User: The site is a patch of thioredoxin where an exposed tryptophan sits among loops carrying charged side chains and open backbone groups. How does an antibody cover a greasy ring while satisfying its polar neighbours?

The target is: MALEITDATFEEVVLKSDKPVLVDFWAVWCGPCKMLAPVVSELSADFEGKAVIGKVDVDNNQEFASKYGIRNIPTVLVFKNGEVVGRQVGVAPKKAYEDLINEAL

The starting antibody Fv is: VH: QVQLQQSGPRLVRPSQTLSLTCAISGDSTSTGFSIVSWIRQSPSRGLEWLGRTTVFEKTRNYYAVSVKSRITVNPDTSRNQFTLQLNSVTPEDTALYYCAREIQTDGGYNTIDYWGQGTLVTVSS VL: QSALTQPASVSGSPGQSITISCTGTSSDVDIGDGVSWYQQHPDKAPKVLLYDVSKRASGVSSRFSGSKSGNTASLTISGLQAEDQADYHCSSLESIFDRVFGGGTKLTVL

Here is the predicted structure of the unmutated complex.
């Protein structure tokens, strides 16, 4: 179950995390985002205790989507020590996301 | 075929509220949601994006910084209509106003696929 | 000031090819890959020609093509025809929420 991240929680959950954080930027009107959602849920279970897996609804939480230049969705960013270390634009196979997280562990 | 039909007054006095309505018809692929933008066009500024409204379960609005303090878009999903209100207008708000439908492309970006016919609104005494 | 720079006008003769450019206005502004082009005939609403830099909208002639190099997107019209005389607008996304437009280019077919 991916953690819901908001503008109010982003700094604490993502930027100050002592673990890598995968963030899925999405919106309800985005069909491909709905296709990615089960994959993100699986990653949350697979990396429990190793990485934080979260999602940001960009319609309701615009601050950090804007800060990180999100121009199309879905977009996945991987953070380590408060910095972006990985990026996947569009839907990709689960392994692509696993690789991004593993490289940040 | 999708059509966006605009209506509303064409003359508005300074300090009043500009109000325009956009009705969408012919969308046989609609699943109960729409992405609608408002754009205006003037000789001095060209095309200027004003905001986007999405309707899916709940309404979501995102407005351009330049008008954010004065703009509201209200959907009426029962009539598939969107009403733009721009408060406290000045002559600088004189423009040709368009509503437009956005779609998400296969690259995940949004683009405008259909435009309304445009409504020229003059703001003057 | 538009965030995207287009030439104010271009011209060409029937049968020639012309190119209209669209460039981000500062070194820190990346035009991105969400570039669209719209054609607007006099007294008409714009209509989409290209999206995502180079993809043609349904029903658009293959005479219209798009590309991007660095921070400049280009619309090329080959085999120029009289009915191509119109205004051409580029747009991009500054963020997923903000759409920006170029200043527009008037194409004259001589």

Expert: We can compare each mutant with the template, meaning the best design so far. The structures and binding effects are all predictions, not measurements, and may be mistaken. Antibody residues are marked heavy or light, and numbering runs sequentially along each chain instead of following an antibody scheme.

User: What does heavy Tyr109→Asn + light Phe97→Asn do?

Expert: It is predicted to destabilize the complex greatly. In the template, heavy Tyr109 in CDR-H3 rests against target Arg71 and Asn72, while light Phe97 in CDR-L3 covers target Val58 and Gln62. The mutant cannot be placed reliably. Small polar amides probably replace that aromatic surface poorly, though neither mutation can be blamed alone.

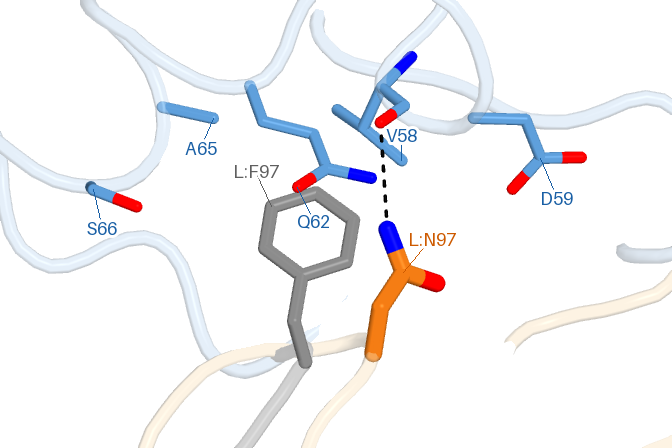
Light Phe97→Asn near target Val58, Gln62 and Ala65, with the old side chain gray, the new one orange and target residues blue. Only one of the repeated predictions is pictured each time, with dashes for its possible hydrogen bonds; a bond that most other predictions lack is treated as absent in the text.

User: And light Ser95→Thr?

Expert: Predicted binding is improved, and this becomes the template. The CDR-L3 serine only grazes target Ile70 and Arg71, and threonine adds a faint touch on target Ser66. Elsewhere, light Asp30 gains a salt bridge to target Arg71, heavy Tyr62 a hydrogen bond to the target Asp59 backbone, and heavy Gln104 contact with target Trp29. The branched side chain may help by steadying its loop.

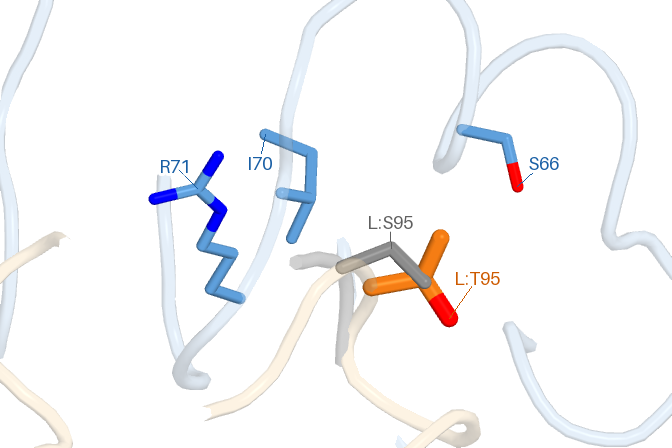
Light Ser95→Thr beside target Ser66, Ile70 and Arg71.

User: How does heavy Tyr109→Leu + light Leu93→Tyr fare?

Expert: Predicted binding is sharply reduced, with no dependable bound structure. Leucine removes the ring lying against target Arg71 and Asn72. Light Leu93 hydrogen-bonds through its backbone to that same arginine, and a bulky tyrosine might distort CDR-L3 there. Either mutation could be responsible.

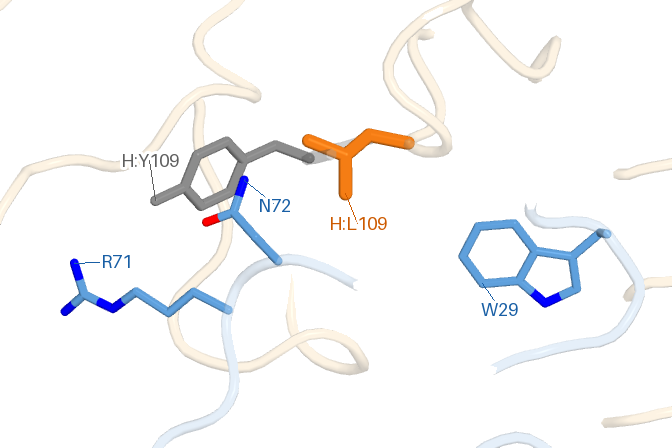
Heavy Tyr109→Leu with target Trp29, Arg71 and Asn72.

User: What about heavy Phe33→Val?

Expert: Predicted binding is essentially unchanged, so the template stays. Valine in CDR-H1 still meets target Trp29, as phenylalanine does, although heavy Ile35 and Gln104 lose their contacts with it. A smaller hydrophobic group appears to suffice here.

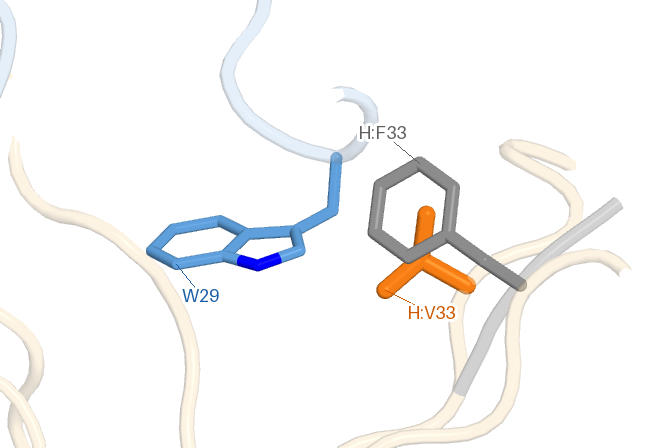
Heavy Phe33→Val beside target Trp29.

User: What happens with light Ile96→Tyr?

Expert: This is predicted to destabilize the complex severely. The CDR-L3 isoleucine nestles among target Trp29, Arg71, Asn72 and Ile73, and makes a backbone-to-backbone hydrogen bond with target Ile70. Tyrosine yields no convincing pose, probably because its long ring cannot fit while the two backbones stay paired.

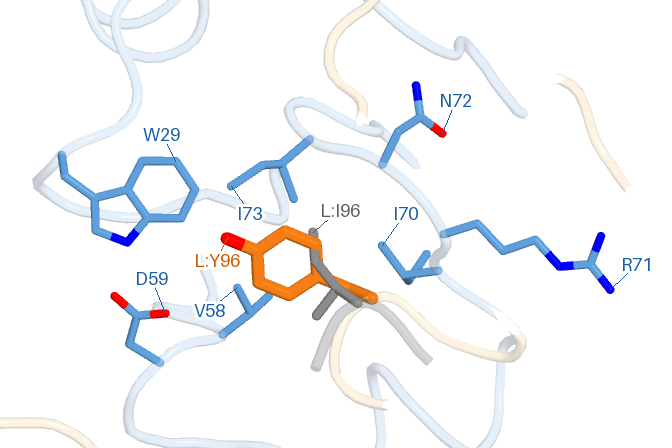
Light Ile96→Tyr among target Trp29, Val58 and Ile70 through Ile73.

User: And light Ile31→Asp?

Expert: Predicted binding is reduced. The CDR-L1 isoleucine skims target Arg71, and aspartate approaches target Arg71 and Arg87 without forming a salt bridge. Light Asp30 and heavy Tyr62 each lose a hydrogen bond, and heavy Asn110 slips off target Trp29. A charge that is merely near its opposite may not repay those disturbances.

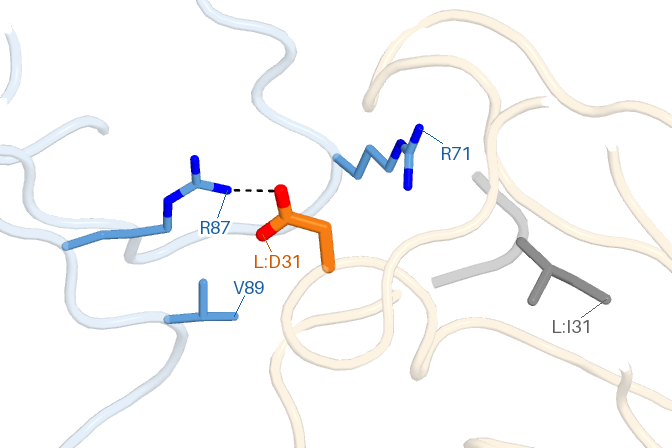
Light Ile31→Asp near target Arg71, Arg87 and Val89, with the old binder laid onto the new pose.

User: What comes of heavy Gln104→Phe + heavy Asn110→Tyr?

Expert: The complex is predicted to be about as stable as before, and the pair is not kept. Both CDR-H3 positions still touch target Trp29. Phenylalanine cannot make glutamine's hydrogen bond to the target Ile73 backbone, but leans on that residue instead. Heavy Ile35 and Thr54 lose contact with the tryptophan, so gains and losses plausibly cancel.

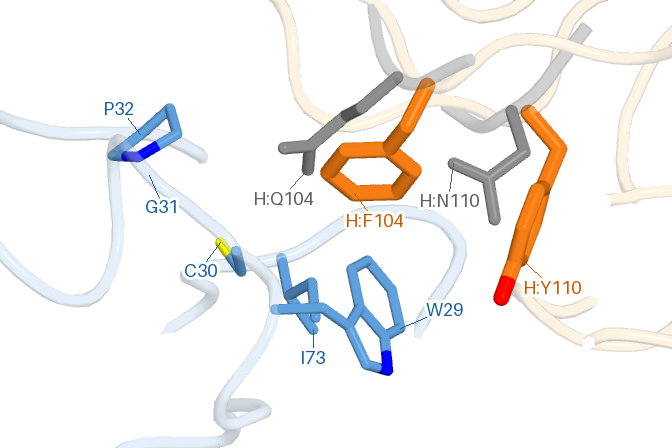
Heavy Gln104→Phe + heavy Asn110→Tyr with target Trp29, Cys30 and Ile73.

User: How about light Thr95→Asp?

Expert: Predicted binding drops steeply, and no reliable complex emerges. Threonine's faint contacts with target Ser66, Ile70 and Arg71 do not explain so large an effect. Perhaps a carboxylate is costly to shield from water here, or it reshapes CDR-L3.

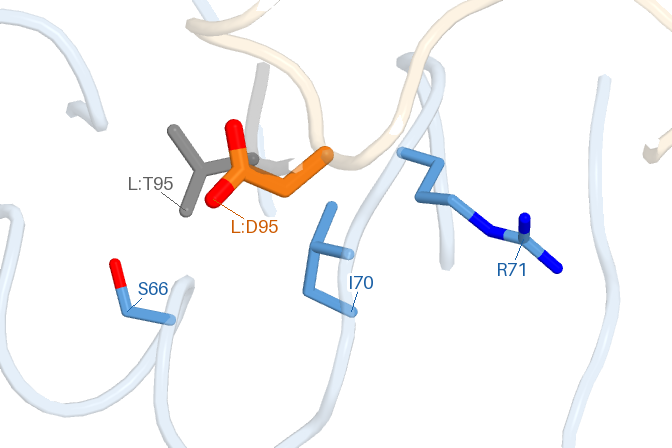
Light Thr95→Asp beside target Ser66, Ile70 and Arg71.

User: What does heavy Arg52→Tyr + light Asp30→Thr give?

Expert: The pair is predicted to destabilize the complex greatly, leaving its geometry uncertain. Light Asp30 holds target Arg71 by a salt bridge and a backbone hydrogen bond, and threonine lacks the charge for the former. That loss is a plausible cause, but replacing heavy Arg52, which brushes target Trp29 from CDR-H2, could also matter.

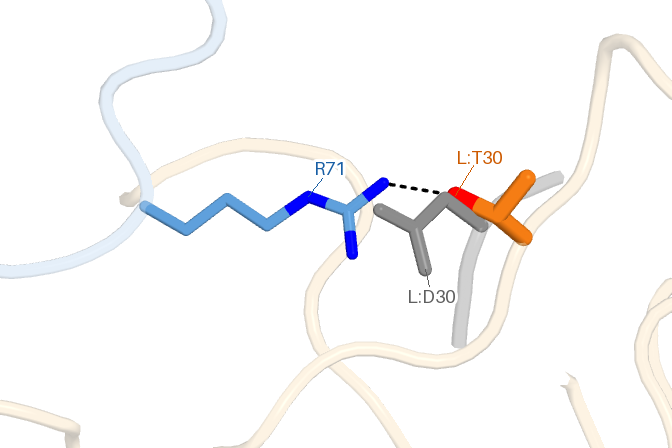
Light Asp30→Thr beside target Arg71.

User: And light Glu94→Ala?

Expert: There is little change in predicted binding, and the template stands. This CDR-L3 position bonds to target Arg71 through its backbone, which alanine does too. Light Ile96 loses contact with target Trp29, but the glutamate's charge seems dispensable.

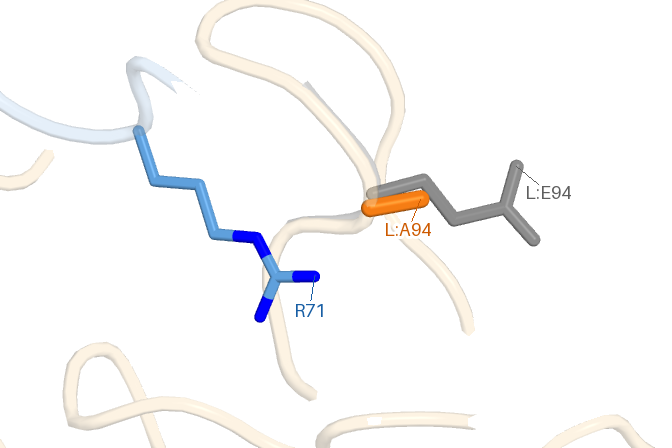
Light Glu94→Ala beside target Arg71.

User: What about heavy Gln104→Tyr?

Expert: Predicted binding stays about level, so glutamine remains. Tyrosine trades the hydrogen bond to the target Ile73 backbone for packing against target Pro32 and Ile73, while still touching target Trp29. The antibody shifts: heavy Tyr109 reaches target Val89, but heavy Tyr62 lets go of target Asp59 and Gln62. The exchange appears roughly even.

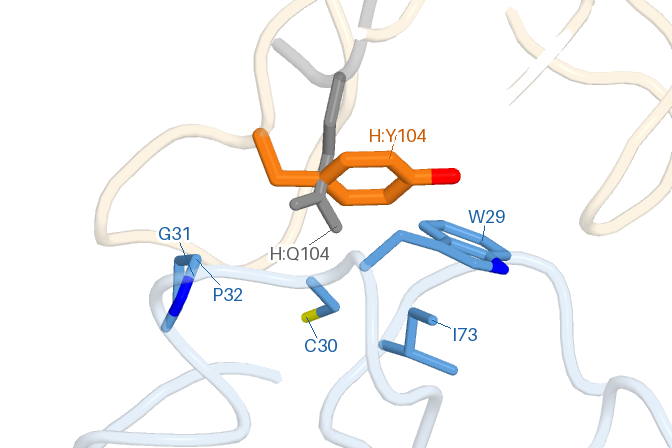
Heavy Gln104→Tyr with target Trp29, Pro32 and Ile73.

User: How does heavy Phe56→Tyr + heavy Arg60→Phe do?

Expert: It is predicted to stabilize the complex, and both CDR-H2 mutations enter the template. Heavy Tyr56 keeps the contact with target Val28, adds target Trp29 and hydrogen-bonds to target Asp59. Heavy Phe60 gives up arginine's hydrogen bond to target Asn60 and lies across target Asp59 and Asn60. Broader packing may be the benefit, though this mutant cannot divide the credit.

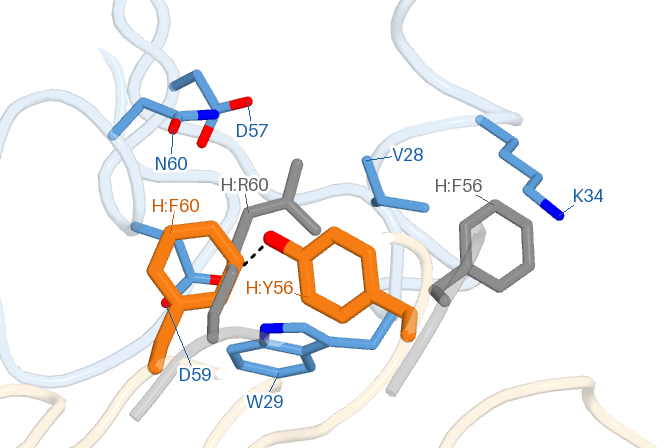
Heavy Phe56→Tyr + heavy Arg60→Phe with target Val28, Trp29, Asp59 and Asn60.

User: And heavy Asn110→Leu + light Glu94→Met?

Expert: Predicted binding is greatly improved, making this the template. Leucine contacts target Trp29 as asparagine does, but a hydrocarbon probably suits the indole ring better than an amide. Light Met94 makes a backbone hydrogen bond to target Arg71, which glutamate only grazes in the preceding template. The light Ile31 backbone also engages that arginine, and light Phe97 reaches target Ser66. Either mutation, or both, may drive the gain.

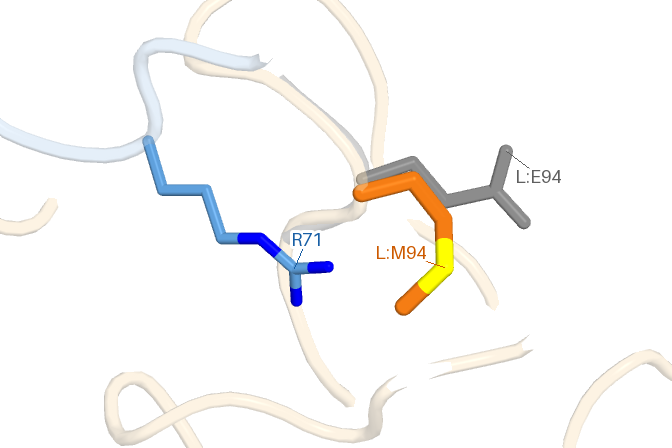
Light Glu94→Met beside target Arg71.

User: What happens with heavy Tyr109→Ala + light Leu93→Lys?

Expert: Predicted binding is about unchanged, and neither is carried forward. Alanine hardly reaches target Arg71 and Asn72, and lysine loses leucine's backbone bond to the arginine, while heavy Thr54 gains contact with target Trp29. The tyrosine thus looks dispensable in this setting. That hints that the light chain mutations matter in the earlier pairs replacing it, although the templates differ.

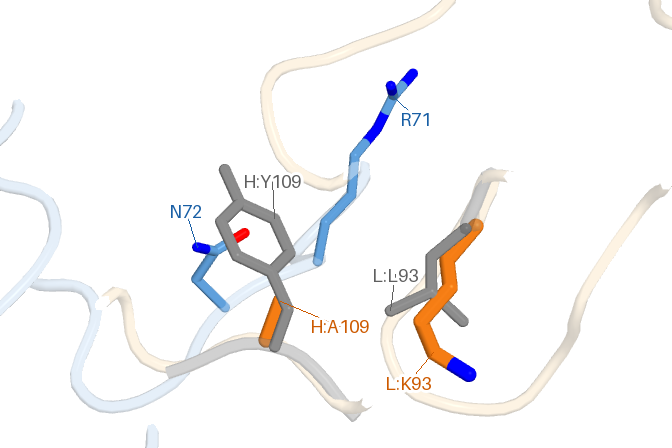
Heavy Tyr109→Ala + light Leu93→Lys with target Arg71 and Asn72.

User: How about heavy Phe60→Arg + heavy Gln104→His?

Expert: Together they are predicted to destabilize the complex. Histidine preserves glutamine's contacts, including the bond to the target Ile73 backbone, and adds target Pro32. Arginine hydrogen-bonds to target Asn60 instead of covering it, while heavy Tyr56 and Lys58 lose their bonds to target Asp59 and Asn60, respectively. Since heavy position 104 tolerates other rings, losing the phenylalanine is the likelier cause, though it is not isolated.

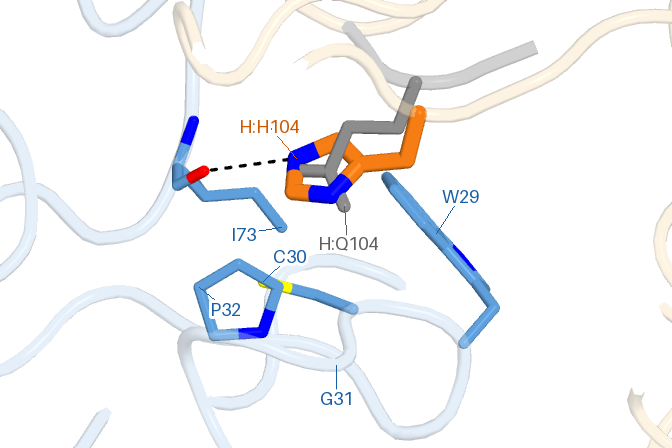
Heavy Gln104→His with target Trp29, Cys30, Pro32 and Ile73.

User: What does heavy Tyr56→Phe + light Gly32→Asn do?

Expert: It leaves predicted binding much the same, and the template holds. Phenylalanine still covers target Val28 and Trp29 but cannot hydrogen-bond to target Asp59. Asparagine in CDR-L1 meets target Arg71 more fully than glycine, yet light Asp30 and Ile31 lose their backbone bonds to it. The tyrosine hydroxyl may contribute little, unless the asparagine compensates.

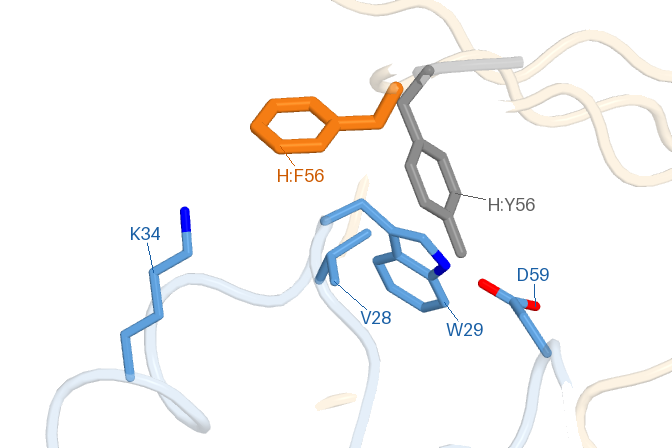
Heavy Tyr56→Phe with target Val28, Trp29, Lys34 and Asp59.

User: And heavy Thr54→Ile?

Expert: This mutation is predicted to stabilize the complex and joins the template. Threonine in CDR-H2 scarcely reaches target Trp29, whereas isoleucine sits against it, and heavy Ile35 loses its contact there. Heavy Tyr56 switches its hydrogen bond from target Asp59 to target Lys34. A larger, wholly nonpolar branch probably covers the indole better.

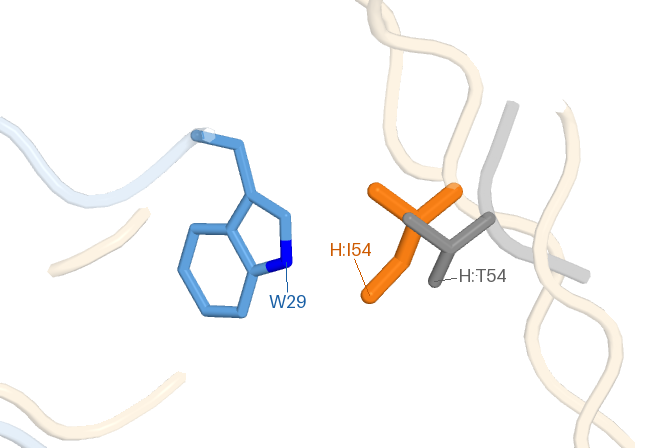
Heavy Thr54→Ile beside target Trp29.

User: Which design ranks highest overall?

Expert: The one carrying heavy Thr54→Ile + Phe56→Tyr + Arg60→Phe + Asn110→Leu and light Glu94→Met + Ser95→Thr. Its predicted binding is greatly improved over the start, and its interface is modelled with confidence.

Its sequence is: VH: QVQLQQSGPRLVRPSQTLSLTCAISGDSTSTGFSIVSWIRQSPSRGLEWLGRTIVYEKTFNYYAVSVKSRITVNPDTSRNQFTLQLNSVTPEDTALYYCAREIQTDGGYLTIDYWGQGTLVTVSS VL: QSALTQPASVSGSPGQSITISCTGTSSDVDIGDGVSWYQQHPDKAPKVLLYDVSKRASGVSSRFSGSKSGNTASLTISGLQAEDQADYHCSSLMTIFDRVFGGGTKLTVL

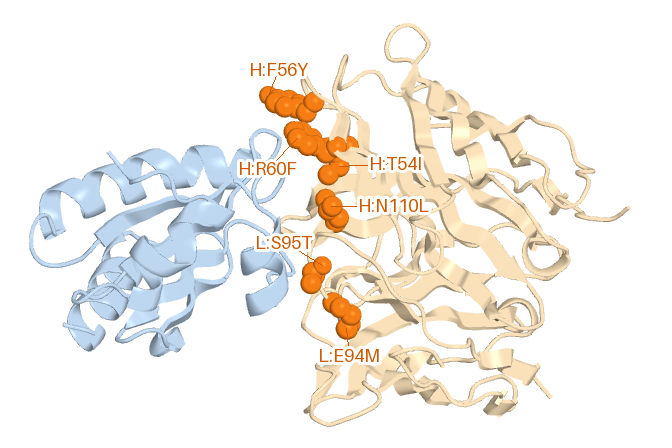
The whole final complex, with the target pale blue, the binder pale orange and side chains that differ from the start as orange spheres.

User: So what does this target want from a binder?

Expert: The predictions favor a nonpolar collar around target Trp29, with isoleucine at heavy 54, a ring at heavy 56, probably leucine at heavy 110, and either phenylalanine or valine at heavy 33. Beside it, phenylalanine seems preferable to arginine at heavy 60, even against the acidic target Asp59.

Along target Ile70 through Ile73, they favor backbone hydrogen bonds, supplied by heavy Gly107 and Gly108 and light Asp30, Ile31, Leu93 and Ile96. CDR-L3 does best with threonine at light 95 and isoleucine at light 96, alongside light Phe97 covering target Val58 and the helix around target Gln62. Heavy positions 104 and 109 appear more forgiving.

They argue against tyrosine at light 96 and aspartate at light 31 or 95, despite the nearby target Arg71. Less certainly, because the evidence comes from paired mutations, they also discourage tyrosine at light 93 and giving up light Phe97, light Asp30 or heavy Arg52.